Interviewer: The target is an ABM domain-containing protein from an unclassified Cellvibrio: MAITRINNFEAKVGSEQKLYEFLQSVISVVKNCPGCIGCQLLRSTENSANLVIVEQWDSIEAHRNAASAIPPEQLKAAYDFFATPPSGSYYTE

The starting binder is a nanobody, numbered sequentially along its chain: QVQLVESGGGLVQAGGSLRLSCAASGFTSSDYFIYWYRQAPGKEREWVAAILPDDTGTEYADSVKGRFTISRDNAKNTVYLQMNSLKPEDTAVYYCYVYNYLGYWGQGTQVTVSA

A model of the two together, with the target as the first chain:
Amino acid sequence: MAITRINNFEAKVGSEQKLYEFLQSVISVVKNCPGCIGCQLLRSTENSANLVIVEQWDSIEAHRNAASAIPPEQLKAAYDFFATPPSGSYYTE
Amino acid sequence: QVQLVESGGGLVQAGGSLRLSCAASGFTSSDYFIYWYRQAPGKEREWVAAILPDDTGTEYADSVKGRFTISRDNAKNTVYLQMNSLKPEDTAVYYCYVYNYLGYWGQGTQVTVSA
């Protein structure tokens, strides 16, 4: 049974476009992870600093295993774009 | 598989201290941001502290500055939260969280501070 993961992000004032571009690169990496069915980057229509990535996975286990395939070097540069720490949760129908 | 396991919670009187541990496995914790969050009954989860990659810095929510200290022992792949001068309002389940492009929570550890 597929599982949905929703990750929440908030950009610092002035970093909205940079965070968006970073998250596009995250999408490119995540969609190629084994067990990822798909993922989509969304912007809030009410506040452009708020973004979400909605991911579909074969299972929670597939999501947990994907982290071992993702190198850390780009993440350090992106930290300066976050107004608040990212967070996320799993959802089912 | 990425795992985070919190421990060290318990019951403590106001003014007391506790040290929480977050044992990481399946990844090298010094490569990533590790955060402590907490969730009090009936409230939303709130951020408490962060430790930056390569131990290059720490950050704290205003409500805990000067009382809480986050640290990392890279040999044990473990992050700590030293909580001093505890108040009843610090009562919550404490979670660690790693953002590694995907984001993972630990199971949480209960901290209860009695008046």

Where do they meet?

Designer: The binder's CDR3 loop lies against a hydrophobic patch that includes target Phe9, Phe22, Val26, Ile70 and Leu75. CDR1 and CDR2 reach target Pro72, Lys76 and Tyr79, while binder tyrosines meet target Pro85 and Pro86. All structures here are modelled, and their binding effects are predicted, not measured.

Interviewer: Binder Phe33 rests on target Tyr79. Binder Tyr97 touches target Pro86 and Ser87 and hydrogen-bonds to Arg5 and the Gly88 backbone. Does Phe33Ile + Tyr97Gln bring stronger binding than the starting design?

Designer: No, predicted binding weakens greatly, and no reliable pose emerges. Losing two aromatic rings probably removes too much packing.

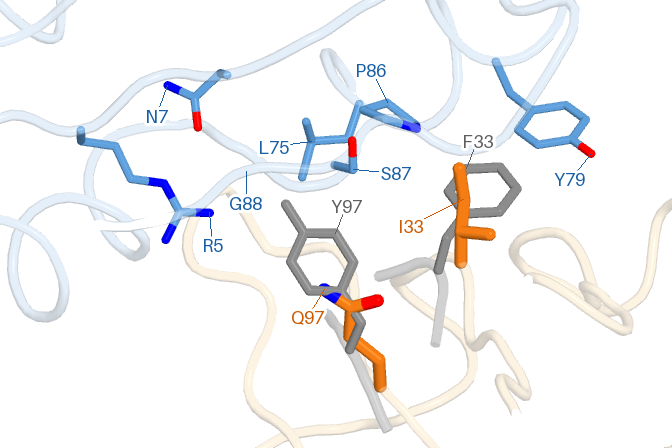
Phe33Ile + Tyr97Gln near target Arg5, Tyr79 and Pro86, with old side chains gray, new ones orange and target residues blue. Dashes in these pictures mark polar contacts in a single prediction; the discussion ignores those that don't recur across predictions.

Interviewer: Tyr97Leu + Gly103Gln changes that tyrosine and a glycine whose backbone hydrogen-bonds to target Arg5. Is it worth synthesizing for tighter binding?

Designer: No, it is expected to bind far worse. Its placement is uncertain, but leucine cannot replace tyrosine's hydrogen bonds, and glutamine may crowd target Arg5.

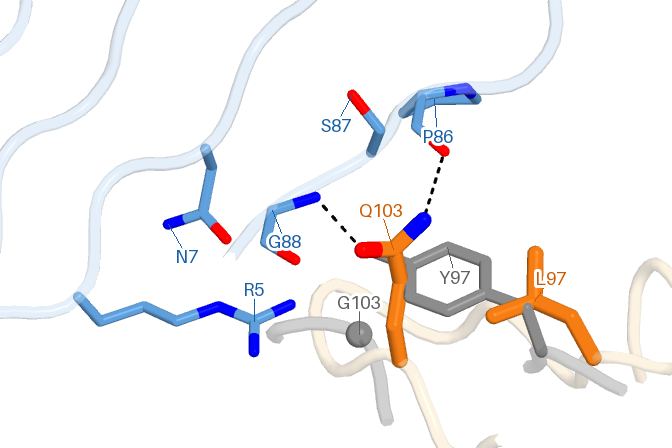
Tyr97Leu + Gly103Gln near target Arg5, Pro86 and Gly88.

Interviewer: Binder Phe33 meets target Tyr79, and binder Tyr99 sits among target Phe9, Leu75, Phe82 and Pro86. Is Phe33Asn + Tyr99Trp predicted to be the better binder?

Designer: Yes, predicted better, and it becomes the working design. Both positions keep their partners, and Trp99 adds a backbone hydrogen bond to target Tyr79. The pose shifts, loosening some framework contacts. The larger ring may fill the patch better, though neither mutation is isolated.

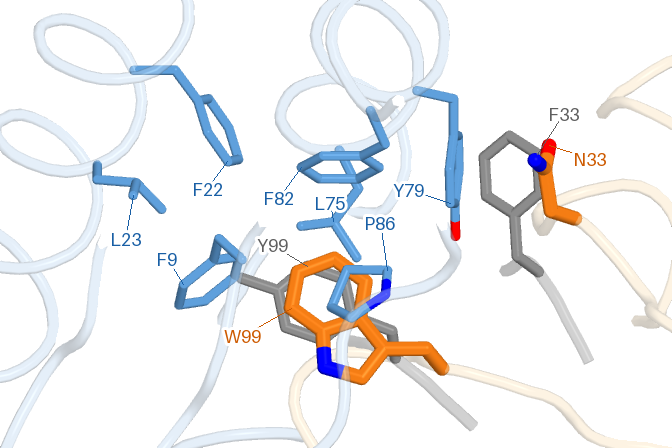
Phe33Asn + Tyr99Trp near target Phe9, Leu75, Tyr79 and Phe82.

Interviewer: Binder Tyr97 now touches target Pro85 and hydrogen-bonds to the Pro86 backbone, while binder Asn100 grazes target Ala67 and Leu75. Is Tyr97Phe + Asn100Ile bad news for binding?

Designer: Yes, the prediction is very bad news, with no dependable pose. Phenylalanine lacks the bonding hydroxyl, which may matter, but isoleucine could also contribute.

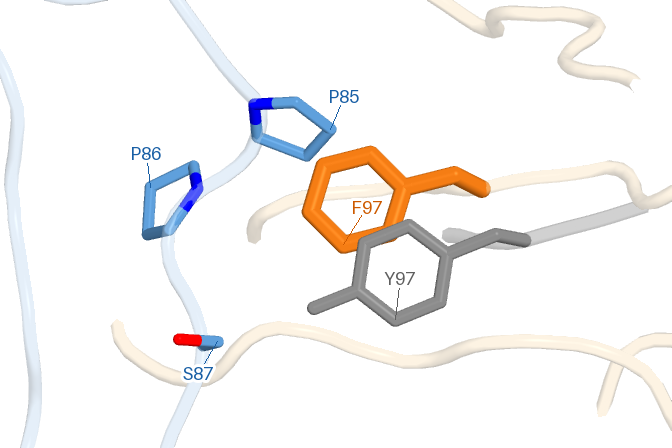
Tyr97Phe near target Pro85, Pro86 and Ser87.

Interviewer: Binder Tyr35 leans on target Pro85, and binder Asp54 forms a salt bridge with target Lys76. Does Tyr35Ala + Asp54Ile strengthen binding?

Designer: No, computed binding gets much weaker. The candidate cannot be placed reliably, plausibly because it loses both a packing ring and a charge pair.

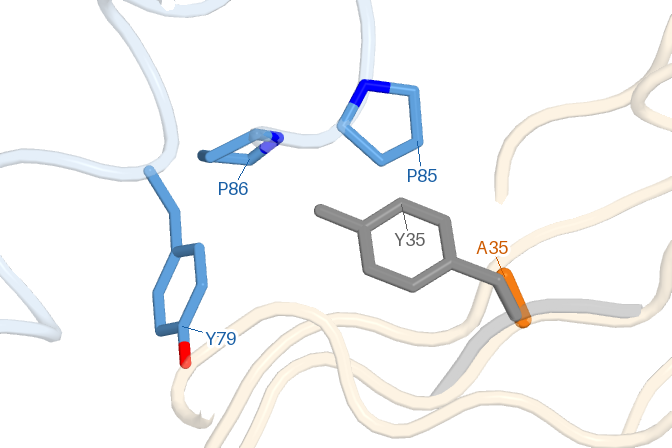
Tyr35Ala, overlaid on the earlier pose, near target Tyr79, Pro85 and Pro86.

Interviewer: Binder Pro53 contacts target Lys76 and Tyr79, while binder Asn100 skims target Ala67 and Leu75. Does Pro53Tyr + Asn100Tyr bind more strongly than the working design?

Designer: No, predicted binding weakens. Both positions keep their neighbours, binder Asp31 gains target Lys76, and binder Tyr32 loses target Leu75. These contacts do not clearly explain the decline.

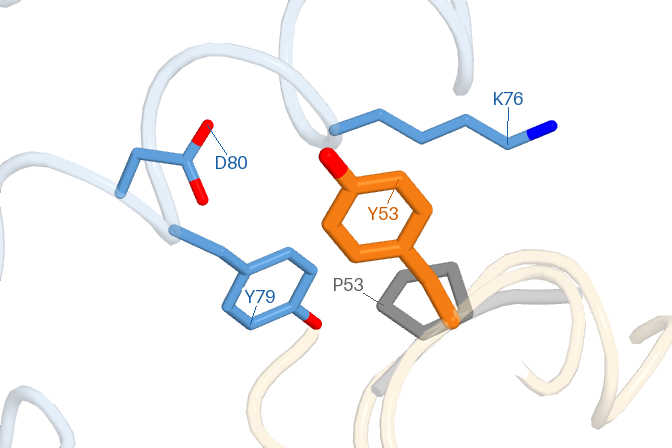
Pro53Tyr near target Lys76, Tyr79 and Asp80.

Interviewer: Binder Tyr35 touches target Pro85. Binder Tyr101 nestles against target Val26, Val30, Ala67 and Ile70 and hydrogen-bonds to Glu55. Is Tyr35Arg + Tyr101Gly worth making?

Designer: No, it is expected to bind worse. In a different pose, Arg35 meets target Ile37 and pairs with Asp58, while Gly101 only brushes target Gln40. Removing the ring at 101 probably releases a hydrophobic anchor.

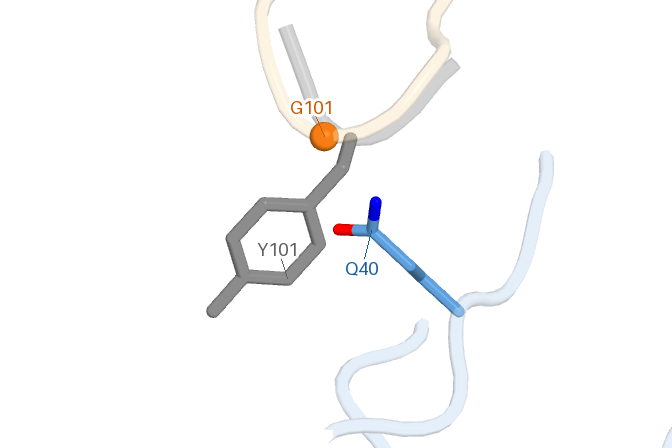
Tyr101Gly near target Gln40, with the old binder overlaid on the new pose.

Interviewer: Binder Tyr97 holds target Pro85 and Pro86, and binder Gly103 now just reaches target Arg5. Is Tyr97Lys + Gly103Arg predicted to be better?

Designer: No, predicted far worse, without a trustworthy pose. The tyrosine is gone, and two added positive charges may repel target Arg5.

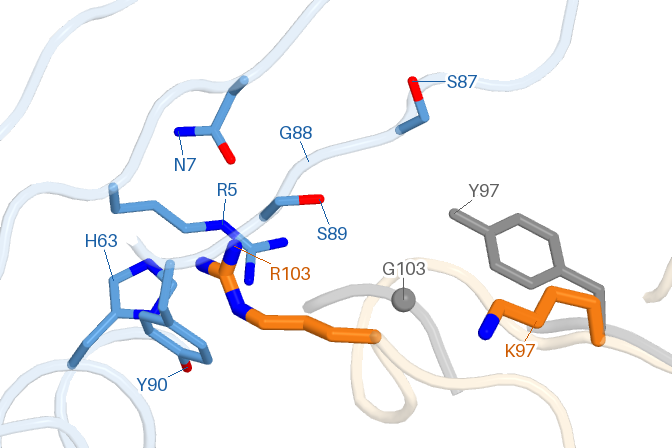
Tyr97Lys + Gly103Arg, overlaid on the earlier pose, near target Arg5, Ser87 and Gly88.

Interviewer: Binder Tyr101 occupies the pocket by target Val26 and Ile70, and binder Leu102 lies against target His63, Arg64 and Ala67. Is Tyr101Lys + Leu102Val bad news?

Designer: Yes, modelled binding falls sharply, and the pose is unresolved. A charged lysine probably suits this largely hydrophobic pocket poorly.

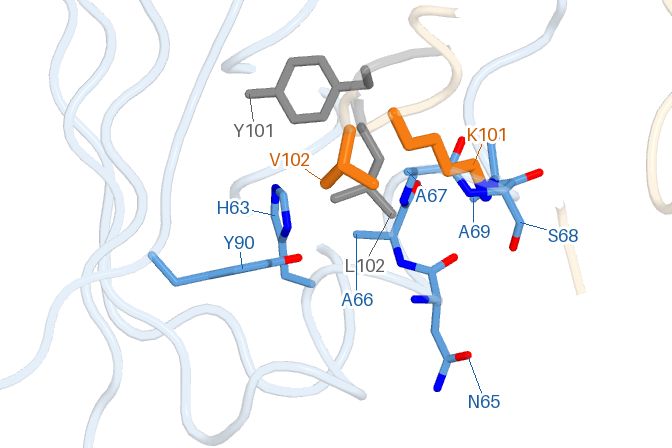
Tyr101Lys + Leu102Val, overlaid on the earlier pose, near target His63 and Ala67.

Interviewer: Trp99Met + Tyr101Asp replaces the ring beside target Phe9 and Phe82 and the one beside Val26 and Ile70. Does it strengthen binding?

Designer: No, predicted binding gets far weaker, with no convincing placement. Both side chains shrink, and aspartate may repel target Glu55.

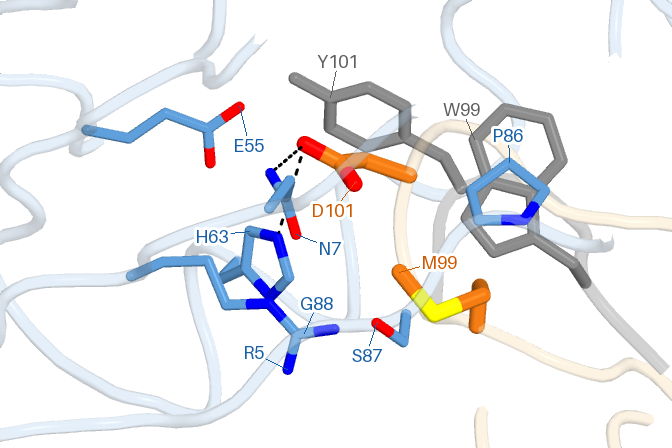
Trp99Met + Tyr101Asp near target Arg5, Glu55 and Pro86.

Interviewer: Tyr35Thr + Tyr101Glu changes the tyrosine on target Pro85 and the one bonded to target Glu55. Does stronger binding result?

Designer: No, computed binding weakens greatly, and the pose is again uncertain. Lost ring packing and another acid near target Glu55 are plausible causes.

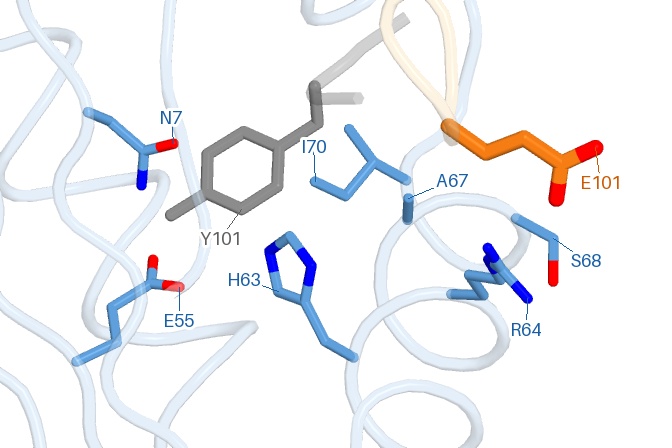
Tyr101Glu, overlaid on the earlier pose, near target Glu55, Ala67 and Ile70.

Interviewer: Tyr97Leu + Tyr101Phe changes the tyrosines bonded to the target's Pro86 backbone and Glu55. Is it worth synthesizing?

Designer: No, it is expected to bind far worse and has no reliable pose. Every candidate replacing binder Tyr97 fares badly, which suggests that position matters, though it never changes alone.

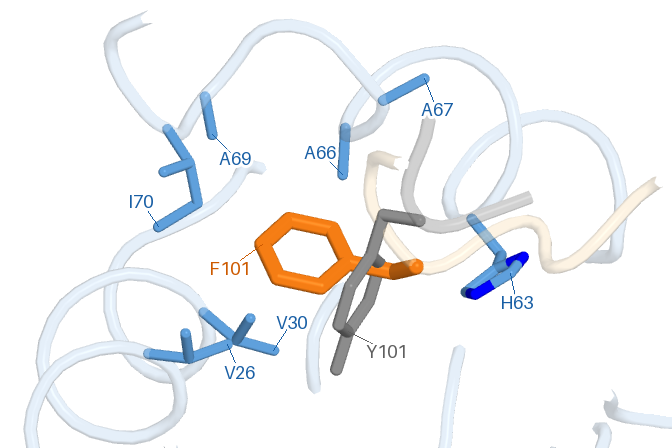
Tyr101Phe near target Val26, Val30 and Ile70.

Interviewer: Tyr101Phe + Leu102Ala changes the same pocket tyrosine and the leucine against target His63, Arg64 and Ala67. Is it predicted to be better?

Designer: Yes, predicted better, and both mutations join the working design. Phe101 gives up target Glu55 and contacts Phe22, Val26, Ala67, Ile70 and Leu75, while Ala102 makes only glancing contact. The nonpolar ring may settle more snugly, perhaps helped by its smaller neighbour. This also casts more suspicion on Tyr97Leu in the previous candidate.

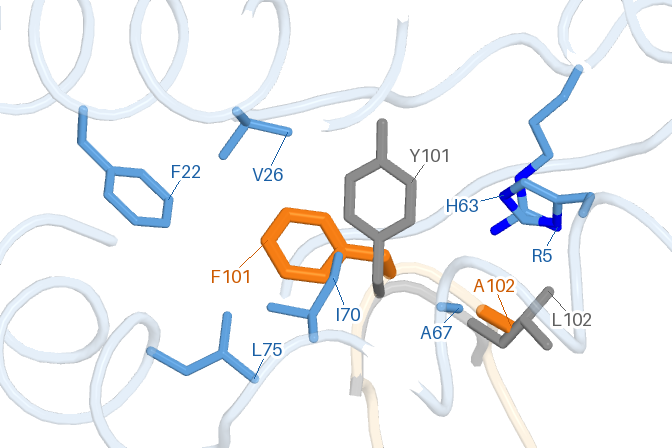
Tyr101Phe + Leu102Ala near target Phe22, Val26, His63 and Leu75.

Interviewer: Binder Tyr32 covers target Pro72 and Leu75, and binder Phe101 fills that pocket. Is Tyr32Arg + Phe101Leu bad news?

Designer: Yes, predicted binding drops steeply, leaving no dependable pose. Arginine brings charge to a nonpolar surface, and leucine may underfill the pocket.

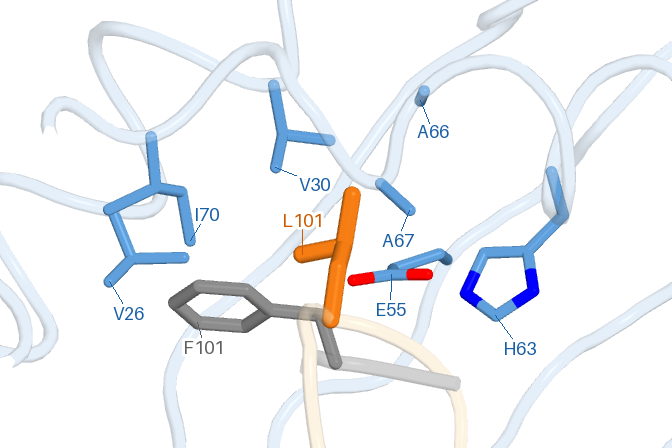
Phe101Leu near target Val26, Ala67 and Ile70.

Interviewer: In CDR2, Leu52 has no consistent target contact, and Pro53 touches target Lys76 and Tyr79. Does Leu52Trp + Pro53Tyr strengthen binding?

Designer: Yes, it strengthens predicted binding, and both are carried forward. Trp52 reaches target Tyr79 and Asp80, and Tyr53 keeps proline's partners, though binder Tyr37 leaves target Pro85. Tryptophan's added surface is a likely contributor, especially as Pro53Tyr also appears in a weaker candidate, but neither is isolated.

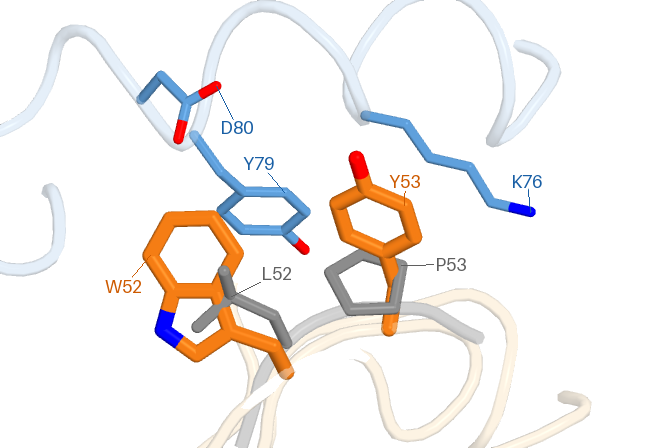
Leu52Trp + Pro53Tyr near target Lys76, Tyr79 and Asp80.

Interviewer: Binder Tyr32 still covers target Pro72 and Leu75, and binder Phe101 now adds a backbone hydrogen bond to target His63. Does Tyr32Leu + Phe101Tyr bring stronger binding?

Designer: No, modelled binding weakens greatly. The pose shifts, Leu32 finds no stable partner, and binder Asp31 loses target Pro72 and Lys76. Tyr101 hydrogen-bonds to target Asn7 and Glu55, apparently without making up for those CDR1 losses.

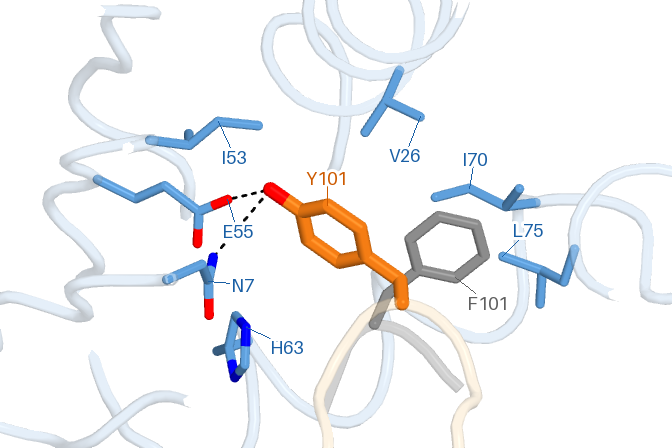
Phe101Tyr near target Asn7, Val26 and Glu55.

Interviewer: Trp52Ala + Phe101Met replaces the ring on target Tyr79 and Asp80 and the pocket ring. Is it worth making?

Designer: No, it is expected to bind worse. Ala52 loses both contacts, and Met101 stays in the pocket but misses target Phe22 and the His63 bond. Reduced packing is the likely cost.

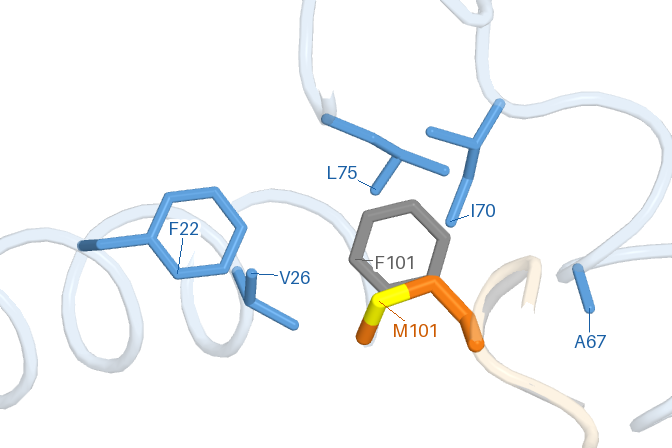
Phe101Met near target Phe22, Val26 and Leu75.

Interviewer: Binder Gly103 grazes target Arg5, and binder Tyr104 rests on target Arg64. Is Gly103Arg + Tyr104Phe predicted to be better?

Designer: No, predicted far worse. Arg103 bonds to the target's Gly88 backbone but sits close to Arg5, suggesting charge repulsion. Phe104 moves to target Ala67, which binder Phe101 loses, and binder Trp52 loses its contacts.

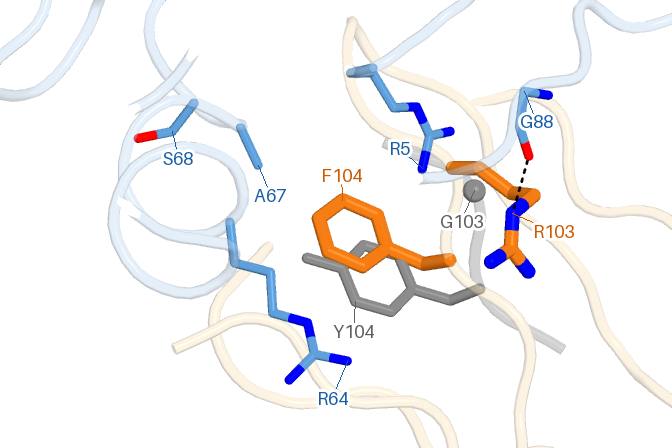
Gly103Arg + Tyr104Phe near target Arg5, Arg64, Ala67 and Gly88.

Interviewer: Binder Asp54 pairs with target Lys76, and binder Phe101 sits by target Phe22 and Leu75. Is Asp54Glu + Phe101Tyr bad news?

Designer: No, neither good nor bad: predicted binding is comparable, so the working design stays. Glu54 keeps the salt bridge, although binder Asp31 loses its own. Tyr101 trades target Phe22 and Leu75 for Val30 and a Glu55 hydrogen bond. Tyrosine thus seems tolerable here, pointing to Tyr32Leu in the earlier pairing.

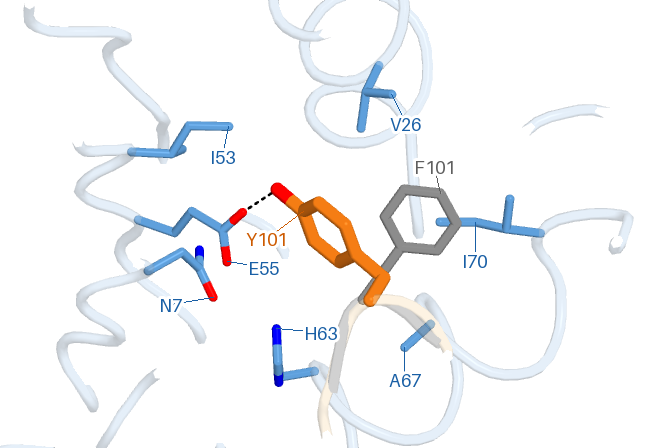
Phe101Tyr near target Val26, Glu55 and Ile70.

Interviewer: Which design comes out best overall?

Designer: The one carrying Phe33Asn + Leu52Trp + Pro53Tyr + Tyr99Trp + Tyr101Phe + Leu102Ala, which has a confidently modelled interface and is predicted to bind far better than the start: QVQLVESGGGLVQAGGSLRLSCAASGFTSSDYNIYWYRQAPGKEREWVAAIWYDDTGTEYADSVKGRFTISRDNAKNTVYLQMNSLKPEDTAVYYCYVWNFAGYWGQGTQVTVSA

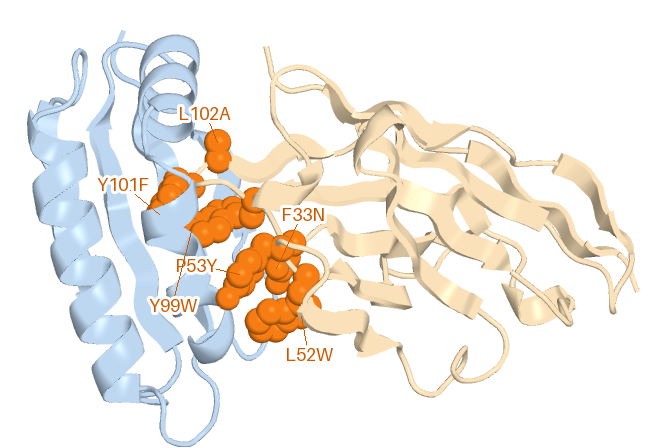
The final complex, with the target pale blue, the binder pale orange and side chains that differ from the start as orange spheres.

Interviewer: What does this target want from a binder?

Designer: The predictions favor two aromatic anchors in CDR3: tryptophan at 99 against target Phe9, Leu75, Phe82 and Pro86, and phenylalanine at 101 against target Phe22, Val26 and Ile70, with tyrosine a plausible alternative. They favor keeping binder Tyr97 for its bond to the target's Pro86 backbone, and small residues at binder 102 and 103.

Around that core, they favor binder Tyr32 on target Pro72 and Leu75, binder Tyr35 on target Pro85, large aromatics at binder 52 and 53 over target Tyr79, and an acid at binder 54 facing target Lys76.

They disfavor charge or lost bulk at binder 101, positive charge near target Arg5, and replacing binder tyrosines 32, 35 or 97. Because the mutations all come in pairs, each single-position preference remains an inference.